# Editing a minibinder against a Haladaptatus Tat pathway signal protein

The surface the binder covers is built around an exposed strand of the target, lined with arginine, methionine and isoleucine side chains. Nearby loops and short stretches of helix complete the site. The target is a Tat pathway signal protein from Haladaptatus sp. W1, possibly just one domain of it, and the binder is a 94-residue miniprotein.

Target sequence: MNSNQPSDTRRTILKKGILATATAAIGVPVTTGLASASSCSKTCWVDVKPNSCPNSINPKNNGVVSVAVGWPNIKMESARLVPSAGNSDIQFPGCQDYLDPDWEDVSYEDIDQLLSESDDRAATAIRMSREDLNNDGNNDTILKFETRTIELNPDDKYLILEAETGSGCRLLGLDSVRVVGKSNN

Starting binder sequence: MLKIKIKIIKIKEYNEESEEKLMEKIEKLAKEFKESGLDIVLIKIIFDLSTTRSKNSLFEFVDLLGEELDLSLAWDYDKLENILDIKFKKKKKQ

Predicted structure:
Amino acid sequence: MNSNQPSDTRRTILKKGILATATAAIGVPVTTGLASASSCSKTCWVDVKPNSCPNSINPKNNGVVSVAVGWPNIKMESARLVPSAGNSDIQFPGCQDYLDPDWEDVSYEDIDQLLSESDDRAATAIRMSREDLNNDGNNDTILKFETRTIELNPDDKYLILEAETGSGCRLLGLDSVRVVGKSNN
Amino acid sequence: MLKIKIKIIKIKEYNEESEEKLMEKIEKLAKEFKESGLDIVLIKIIFDLSTTRSKNSLFEFVDLLGEELDLSLAWDYDKLENILDIKFKKKKKQ
């Protein structure tokens, strides 16, 4: 019934993962923000603090922020979490729930615009996992970021995830955040 | 009541030239677990950061191995400590 040596399947999958390359973008058309990417652009749902809504974060805590991501193959070293105060002309959904994501067709360009309006604050991931958070048999991708390295300000409304997929696409997603500072008191 | 056995494996100074051997060891342990009467096995692997370009390939291998063997394989990678924890579990309905 089961094979004694599944090495052929394993090696084929690994070779496909290594050999799969998207054709690099030939050049920069009229769009400016996408010129730095040599491949495709994607969006995904992002759930900050998967067991929480609203996503309250105290920037002074010595802990981590967990971020569930709607993409299974992310290059961990490329992942950045960027706070944003938002833009009154752009509206995004409320907080996400990885069990029932209320994902709408969120514009890559709108997220990228918020990202371009952000300052230089960005946290990098210190942990990545694939695990079944709710024991329903489906594993989820989770990234963890040190809370203090996010450098949240009281007027920040969103956390933006920017990452590279395993195939080289630029991946953007965001979720809402509620910055709390006075809970220390 | 089911019995839980924890098996911890530490692998130091991993490099790219030993990646295939690491994958073979993980696969062998997963197959042994599948034939056991246990519900869970934990594997802890320590990577050397200097050899890290293939880490994403290893993560993908573990995911695919779980699907191939019909097991729930979860993993957690700590970048600061270079520790990969892999948990093998029997799949449950619901």

All structures and binding changes here are computed by a model, not measured.

At the start, the binder's third strand and the loop after it run alongside target I126 to E131. The binder's second helix touches target K75, M128 and R130, and its first helix reaches target R11. Each mutant is compared with the working design, meaning the best one so far. Edits always name binder residues.

## The strand region and the helices beside it

Q: How does K79->A affect the predicted thermodynamic favourability of binding?

A: It is essentially unaffected. Binder K79, in the loop after the third strand, rests against target M76 and I126 and makes a backbone hydrogen bond with I126. Alanine gives up M76 but keeps the bond and the packing with I126, so the long, charged side chain seems to add little. The starting binder remains the working design.

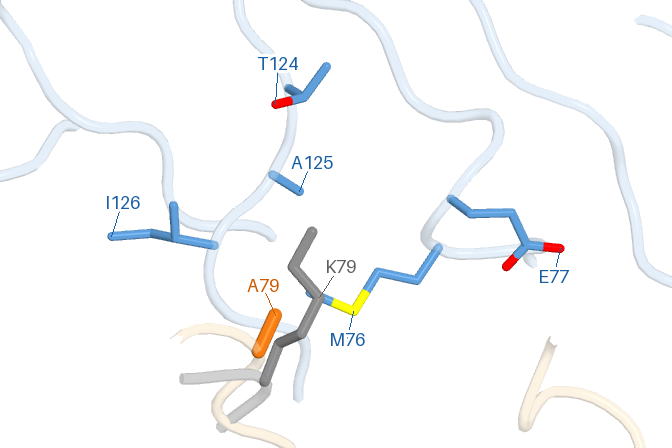
K79->A near target M76 and I126, with the old side chain gray, the new one orange and target residues blue. The close-ups each come from a single predicted structure, whose polar contacts are dashed; the text goes by what most predictions agree on, which may be fewer bonds.

Q: Would the M23->H mutant be expected to bind better or worse than the working design?

A: Worse. Binder M23, in the first helix, has no lasting contact with the target, whereas histidine lies against target R10 and hydrogen-bonds to it. However, the binder shifts, losing the salt bridge from its E20 to target R11 and the backbone hydrogen bond from its L73 to target N139. The new polar contact apparently fails to repay those losses, and methionine stays.

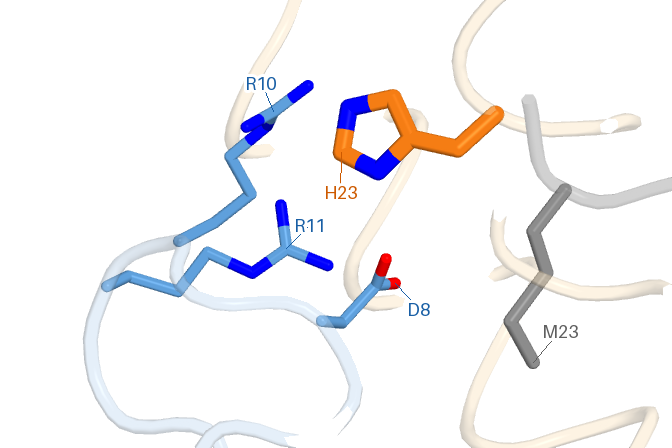
M23->H near target D8, R10 and R11, with the old binder laid onto the new pose.

Q: With L73->E, is predicted binding tightened or loosened?

A: Greatly loosened, by the look of it. Binder L73, in the third strand, makes a backbone hydrogen bond to target N139. With glutamate, the model finds no reliable placement for the binder. Glutamate could make the same backbone bond, so the contacts leave this unexplained, though swapping a hydrophobic side chain for a charge may unsettle the strand. Leucine is retained.

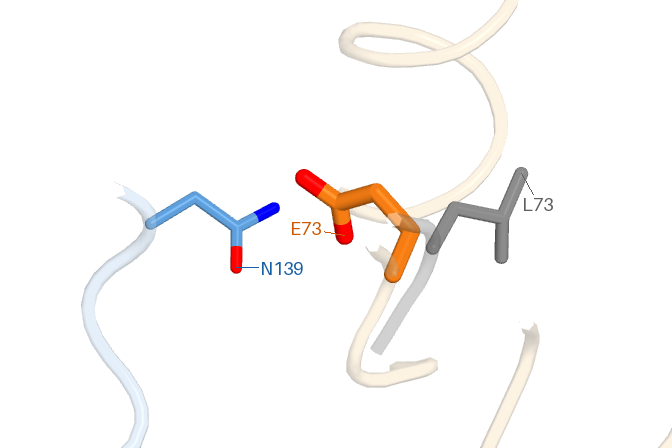
L73->E near target N139, with the mutant laid onto the earlier design's pose.

Q: Does Y77->L compromise predicted recognition of the target?

A: Yes, severely. Binder Y77, further along the third strand, leans on target M76 while its backbone pairs with target M128. The leucine mutant has no convincing bound arrangement and is dropped. Leucine is hydrophobic but lacks a broad, flat ring, which suggests that shape matters here. Aromatic rings often pack well against methionine.

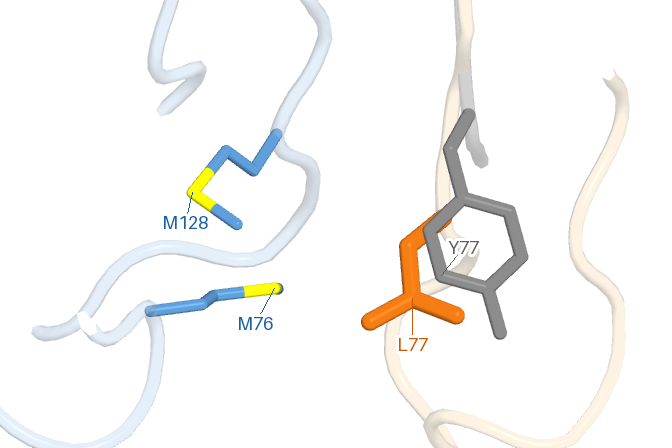
Y77->L beside target M76 and M128.

Q: Is E60->L a neutral change as far as predicted binding goes?

A: No, it is strongly detrimental. Binder E60, in the second helix, only grazes target N73, yet with leucine the model cannot settle on a complex. So faint a contact does not account for the loss, and glutamate stays.

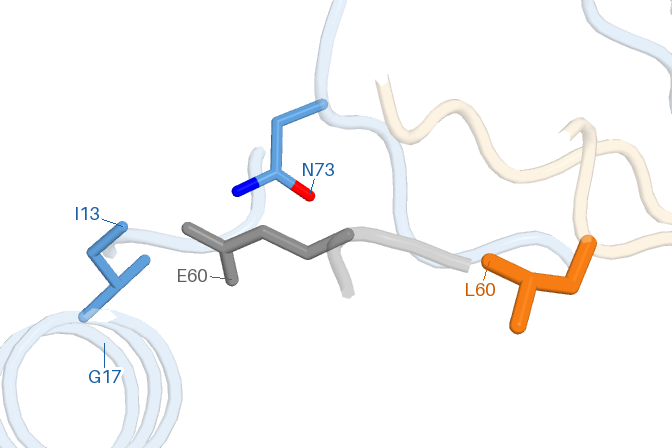
E60->L near target I13, G17 and N73, with the mutant laid onto the earlier design's pose.

Q: What does K34->E do to the computed favourability of binding?

A: It goes down. Neither lysine nor glutamate at this first-helix position holds a contact with the target. Even so, the binder moves, and its E20 and L73 lose their links to target R11 and N139. The charge reversal may act indirectly, by a route the contacts do not reveal. The edit is left behind.

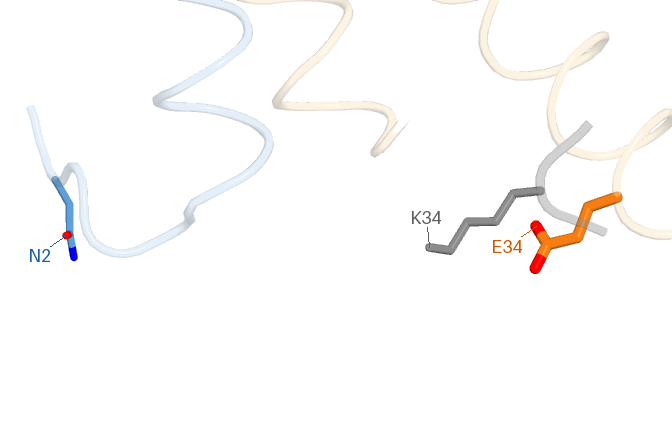
K34->E, with target N2 drawn.

## The second helix and the target's loops

Q: Is the N56->F mutant predicted to bind better or worse than the working design?

A: Far better. Binder N56, in the second helix, touches only target K75. Phenylalanine keeps that contact and also spreads over target N73, I74 and G166, all in loops, as the binder repositions. A large ring can cover backbone and the nonpolar parts of side chains that a small amide cannot reach, which probably explains the gain. This mutant becomes the working design.

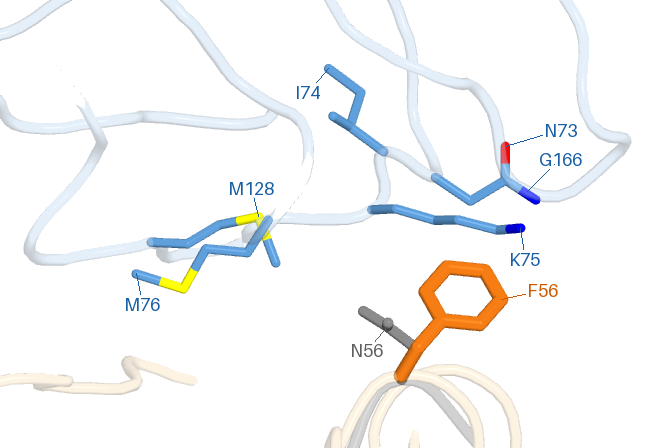
N56->F among target N73, I74, K75 and G166.

## The pairing strand and its neighbours

Q: Does Y77->F tighten or loosen binding in the model?

A: Seemingly neither. Like tyrosine, phenylalanine sits against target M76 and preserves the backbone pairing with target M128. The hydroxyl therefore looks dispensable as long as the ring remains. With nothing gained, the working design keeps tyrosine.

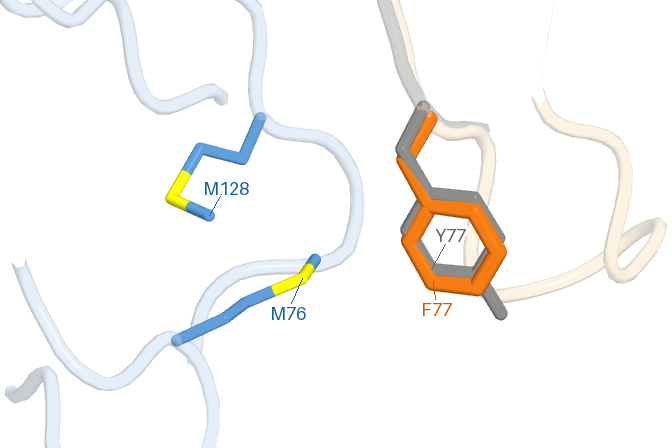
Y77->F beside target M76 and M128.

Q: Is recognition of the target expected to suffer with Y77->A?

A: Yes, badly. Alanine removes the ring that covers target M76, and no dependable complex is predicted. Together with the leucine and phenylalanine mutants, this points to a need for an aromatic side chain, which may help hold the backbone against target M128. Tyrosine stays.

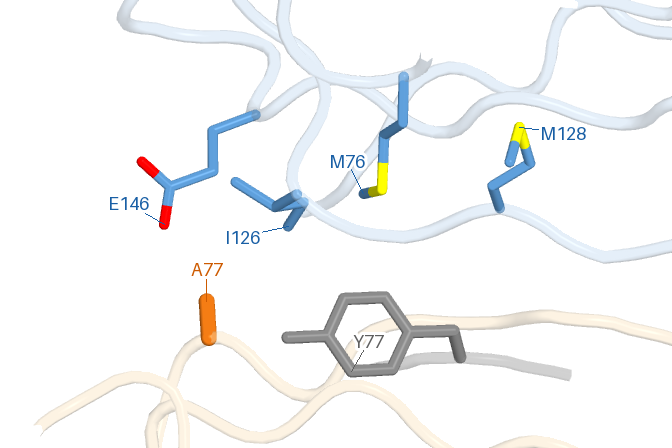
Y77->A near target M76, I126 and M128, with the mutant laid onto the earlier design's pose.

Q: With F56 in the binder, is K79->A neutral for predicted binding?

A: Yes, neutral. The pose shifts and the contact with target M76 goes, but alanine still touches target I126 and hydrogen-bonds to its backbone. The useful part of this residue again appears to be its main chain. The working design is unchanged.

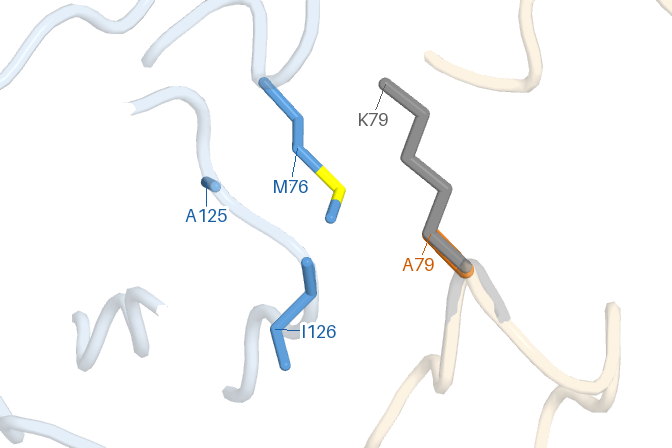
K79->A near target M76, A125 and I126.

Q: How is the modelled favourability of binding affected by D63->E?

A: It goes up. Binder D63, in the second helix, forms a salt bridge with target R130, and glutamate forms the same bridge. Its extra methylene may let the carboxylate meet the arginine more comfortably, and glutamate generally suits helices better than aspartate. Both reasons are inferences, since the partner is unchanged. The working design now carries N56->F + D63->E.

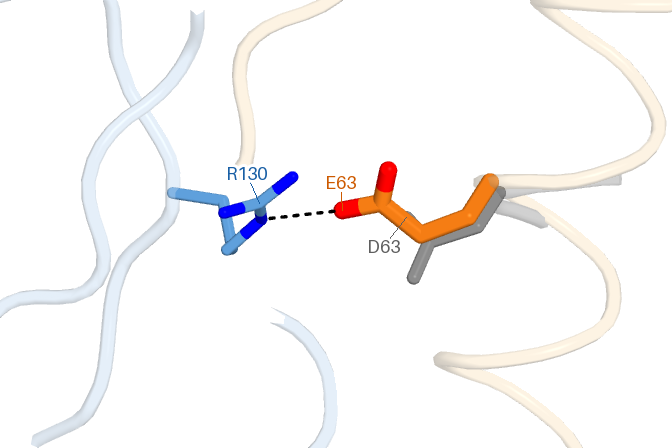
D63->E beside target R130.

Q: Would K79->A, made alongside F56 and E63, be expected to bind better or worse than the working design?

A: Neither; about the same. Alanine again keeps the packing and backbone bond with target I126 while letting go of target M76. The binder also shifts, and its L64 loses contact with target L14, at no evident overall cost. Lysine is retained.

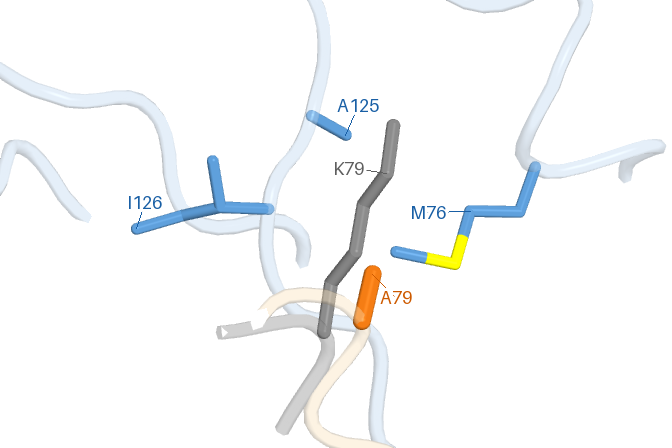
K79->A with target M76, A125 and I126 drawn.

Q: On this same background, is predicted binding tightened or loosened by Y77->F?

A: Neither, it seems. The ring still meets target M76, and the backbone still pairs with target M128. The two aromatic residues look interchangeable here, and the working design continues with tyrosine.

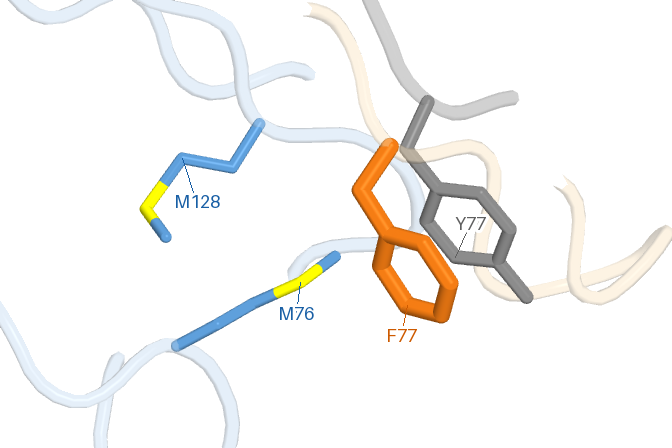
Y77->F with target M76 and M128 drawn.

## Around the rim of the interface

Q: Does E20->L compromise recognition in the model?

A: No, recognition is about the same. Binder E20, in the first helix, originally paired with target R11, but in the working design it lies near target D8, another negative charge. Leucine removes that potential repulsion but finds no stable contact, and the pose moves. The like charges probably cost little, and glutamate stays.

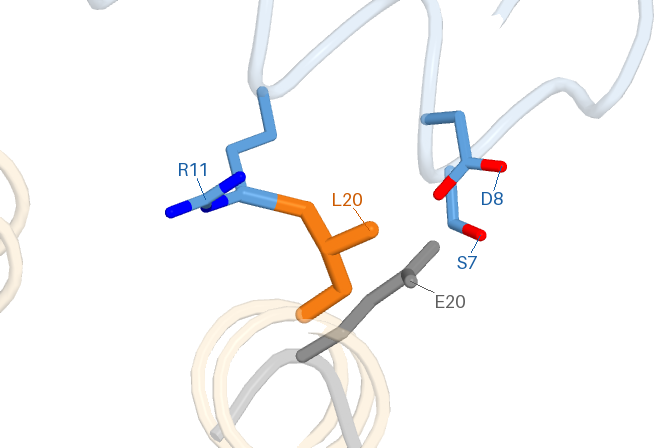
E20->L near target S7, D8 and R11.

Q: Is L80->R a neutral change for computed binding?

A: No, it is detrimental. Binder L80, in the loop after the third strand, nestles against target I126. Arginine keeps that contact and adds a salt bridge to target E146, but binder W75 loses its packing with target S129. An exposed salt bridge often gains little, because water competes for the charges, and here it may come at the expense of fit along the strand. The edit is not kept.

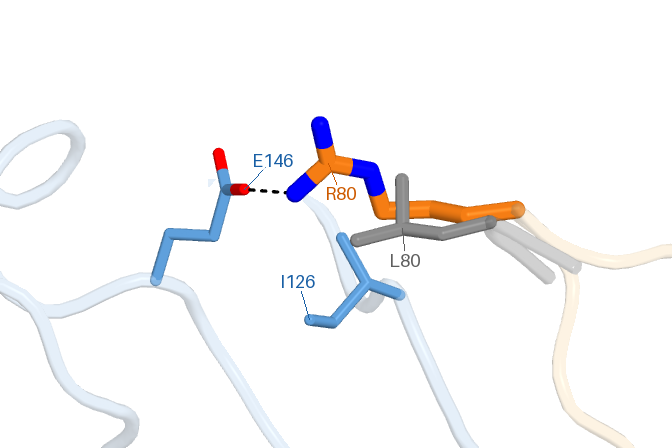
L80->R near target I126 and E146.

Q: What happens to the predicted favourability of binding with S57->D?

A: It goes down. Binder S57, in the second helix, just brushes target R10. Aspartate might seem a natural partner for that arginine, but the binder shifts and the new side chain lies against target I18 instead. A carboxylate beside a hydrophobic residue is a plausible source of the penalty. Serine stays.

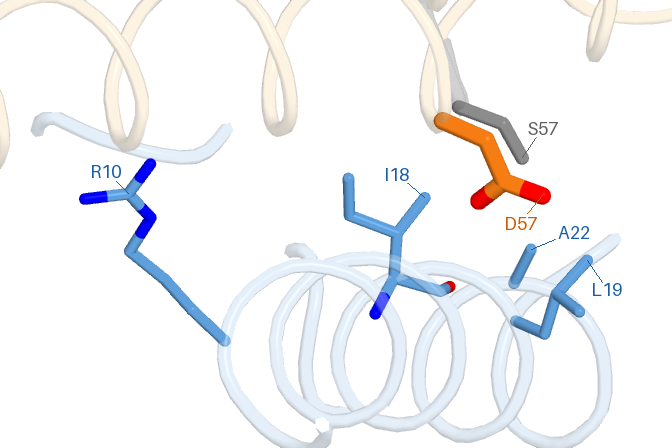
S57->D near target R10, I18, L19 and A22.

Q: Would the V41->L mutant be expected to bind better or worse than the working design?

A: Neither; about the same. Binder position 41 is in the second strand, where neither valine nor leucine maintains contact with the target. The pose shifts, but this conservative swap offers no predicted advantage and is not carried forward.

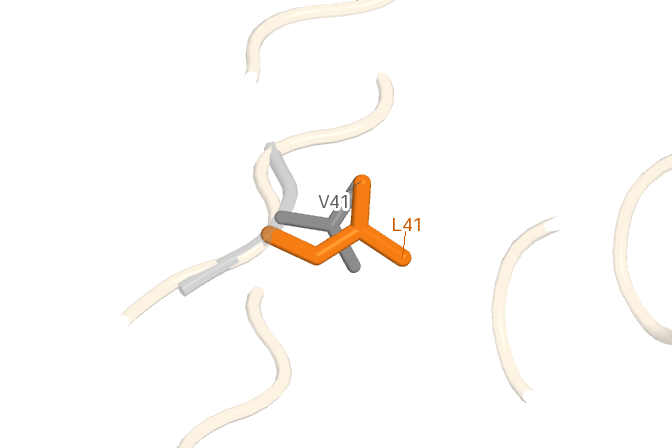
V41->L, with no target residue close enough to be drawn.

## What this target wants from a binder

The best design overall is N56->F + D63->E. It is predicted to bind far better than the starting binder, and its interface is modelled with confidence.

Final binder sequence: MLKIKIKIIKIKEYNEESEEKLMEKIEKLAKEFKESGLDIVLIKIIFDLSTTRSKFSLFEFVELLGEELDLSLAWDYDKLENILDIKFKKKKKQ

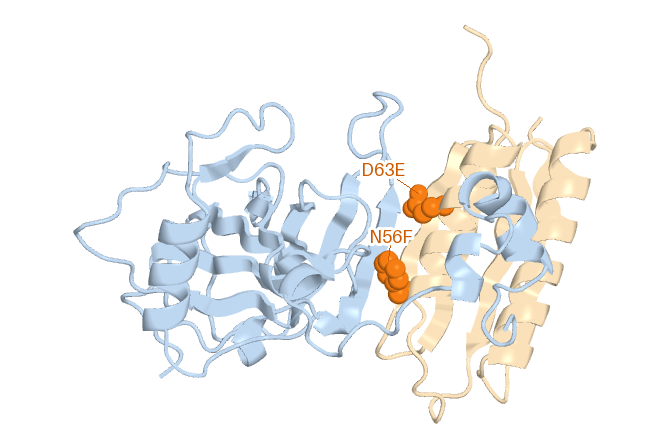
The whole final complex, with the target pale blue, the binder pale orange and the side chains that differ from the start as orange spheres.

The predictions favor a binder strand paired with the target's strand, through backbone hydrogen bonds from binder W75, Y77 and K79 to target R130, M128 and I126. Position 77 needs an aromatic ring against target M76, either tyrosine or phenylalanine, while position 79 tolerates alanine. Binder D76 and D78 form salt bridges with target R127, although no edit tests them.

On the binder's second helix, the predictions favor phenylalanine at 56, covering target N73 to K75 and G166, and glutamate at 63, facing target R130. Hydrophobic contacts accompany these, also untested by edits: binder F59 meets target M128, and binder F61 and L64 meet target I13.

The changes to avoid, according to the model, are above all leucine or alanine at binder position 77, glutamate at 73 and leucine at 60. Histidine at 23, glutamate at 34, aspartate at 57 and arginine at 80 carry smaller predicted penalties. An added hydrogen bond or salt bridge at the rim is not favored when it comes with lost contacts along the binder's pairing strand.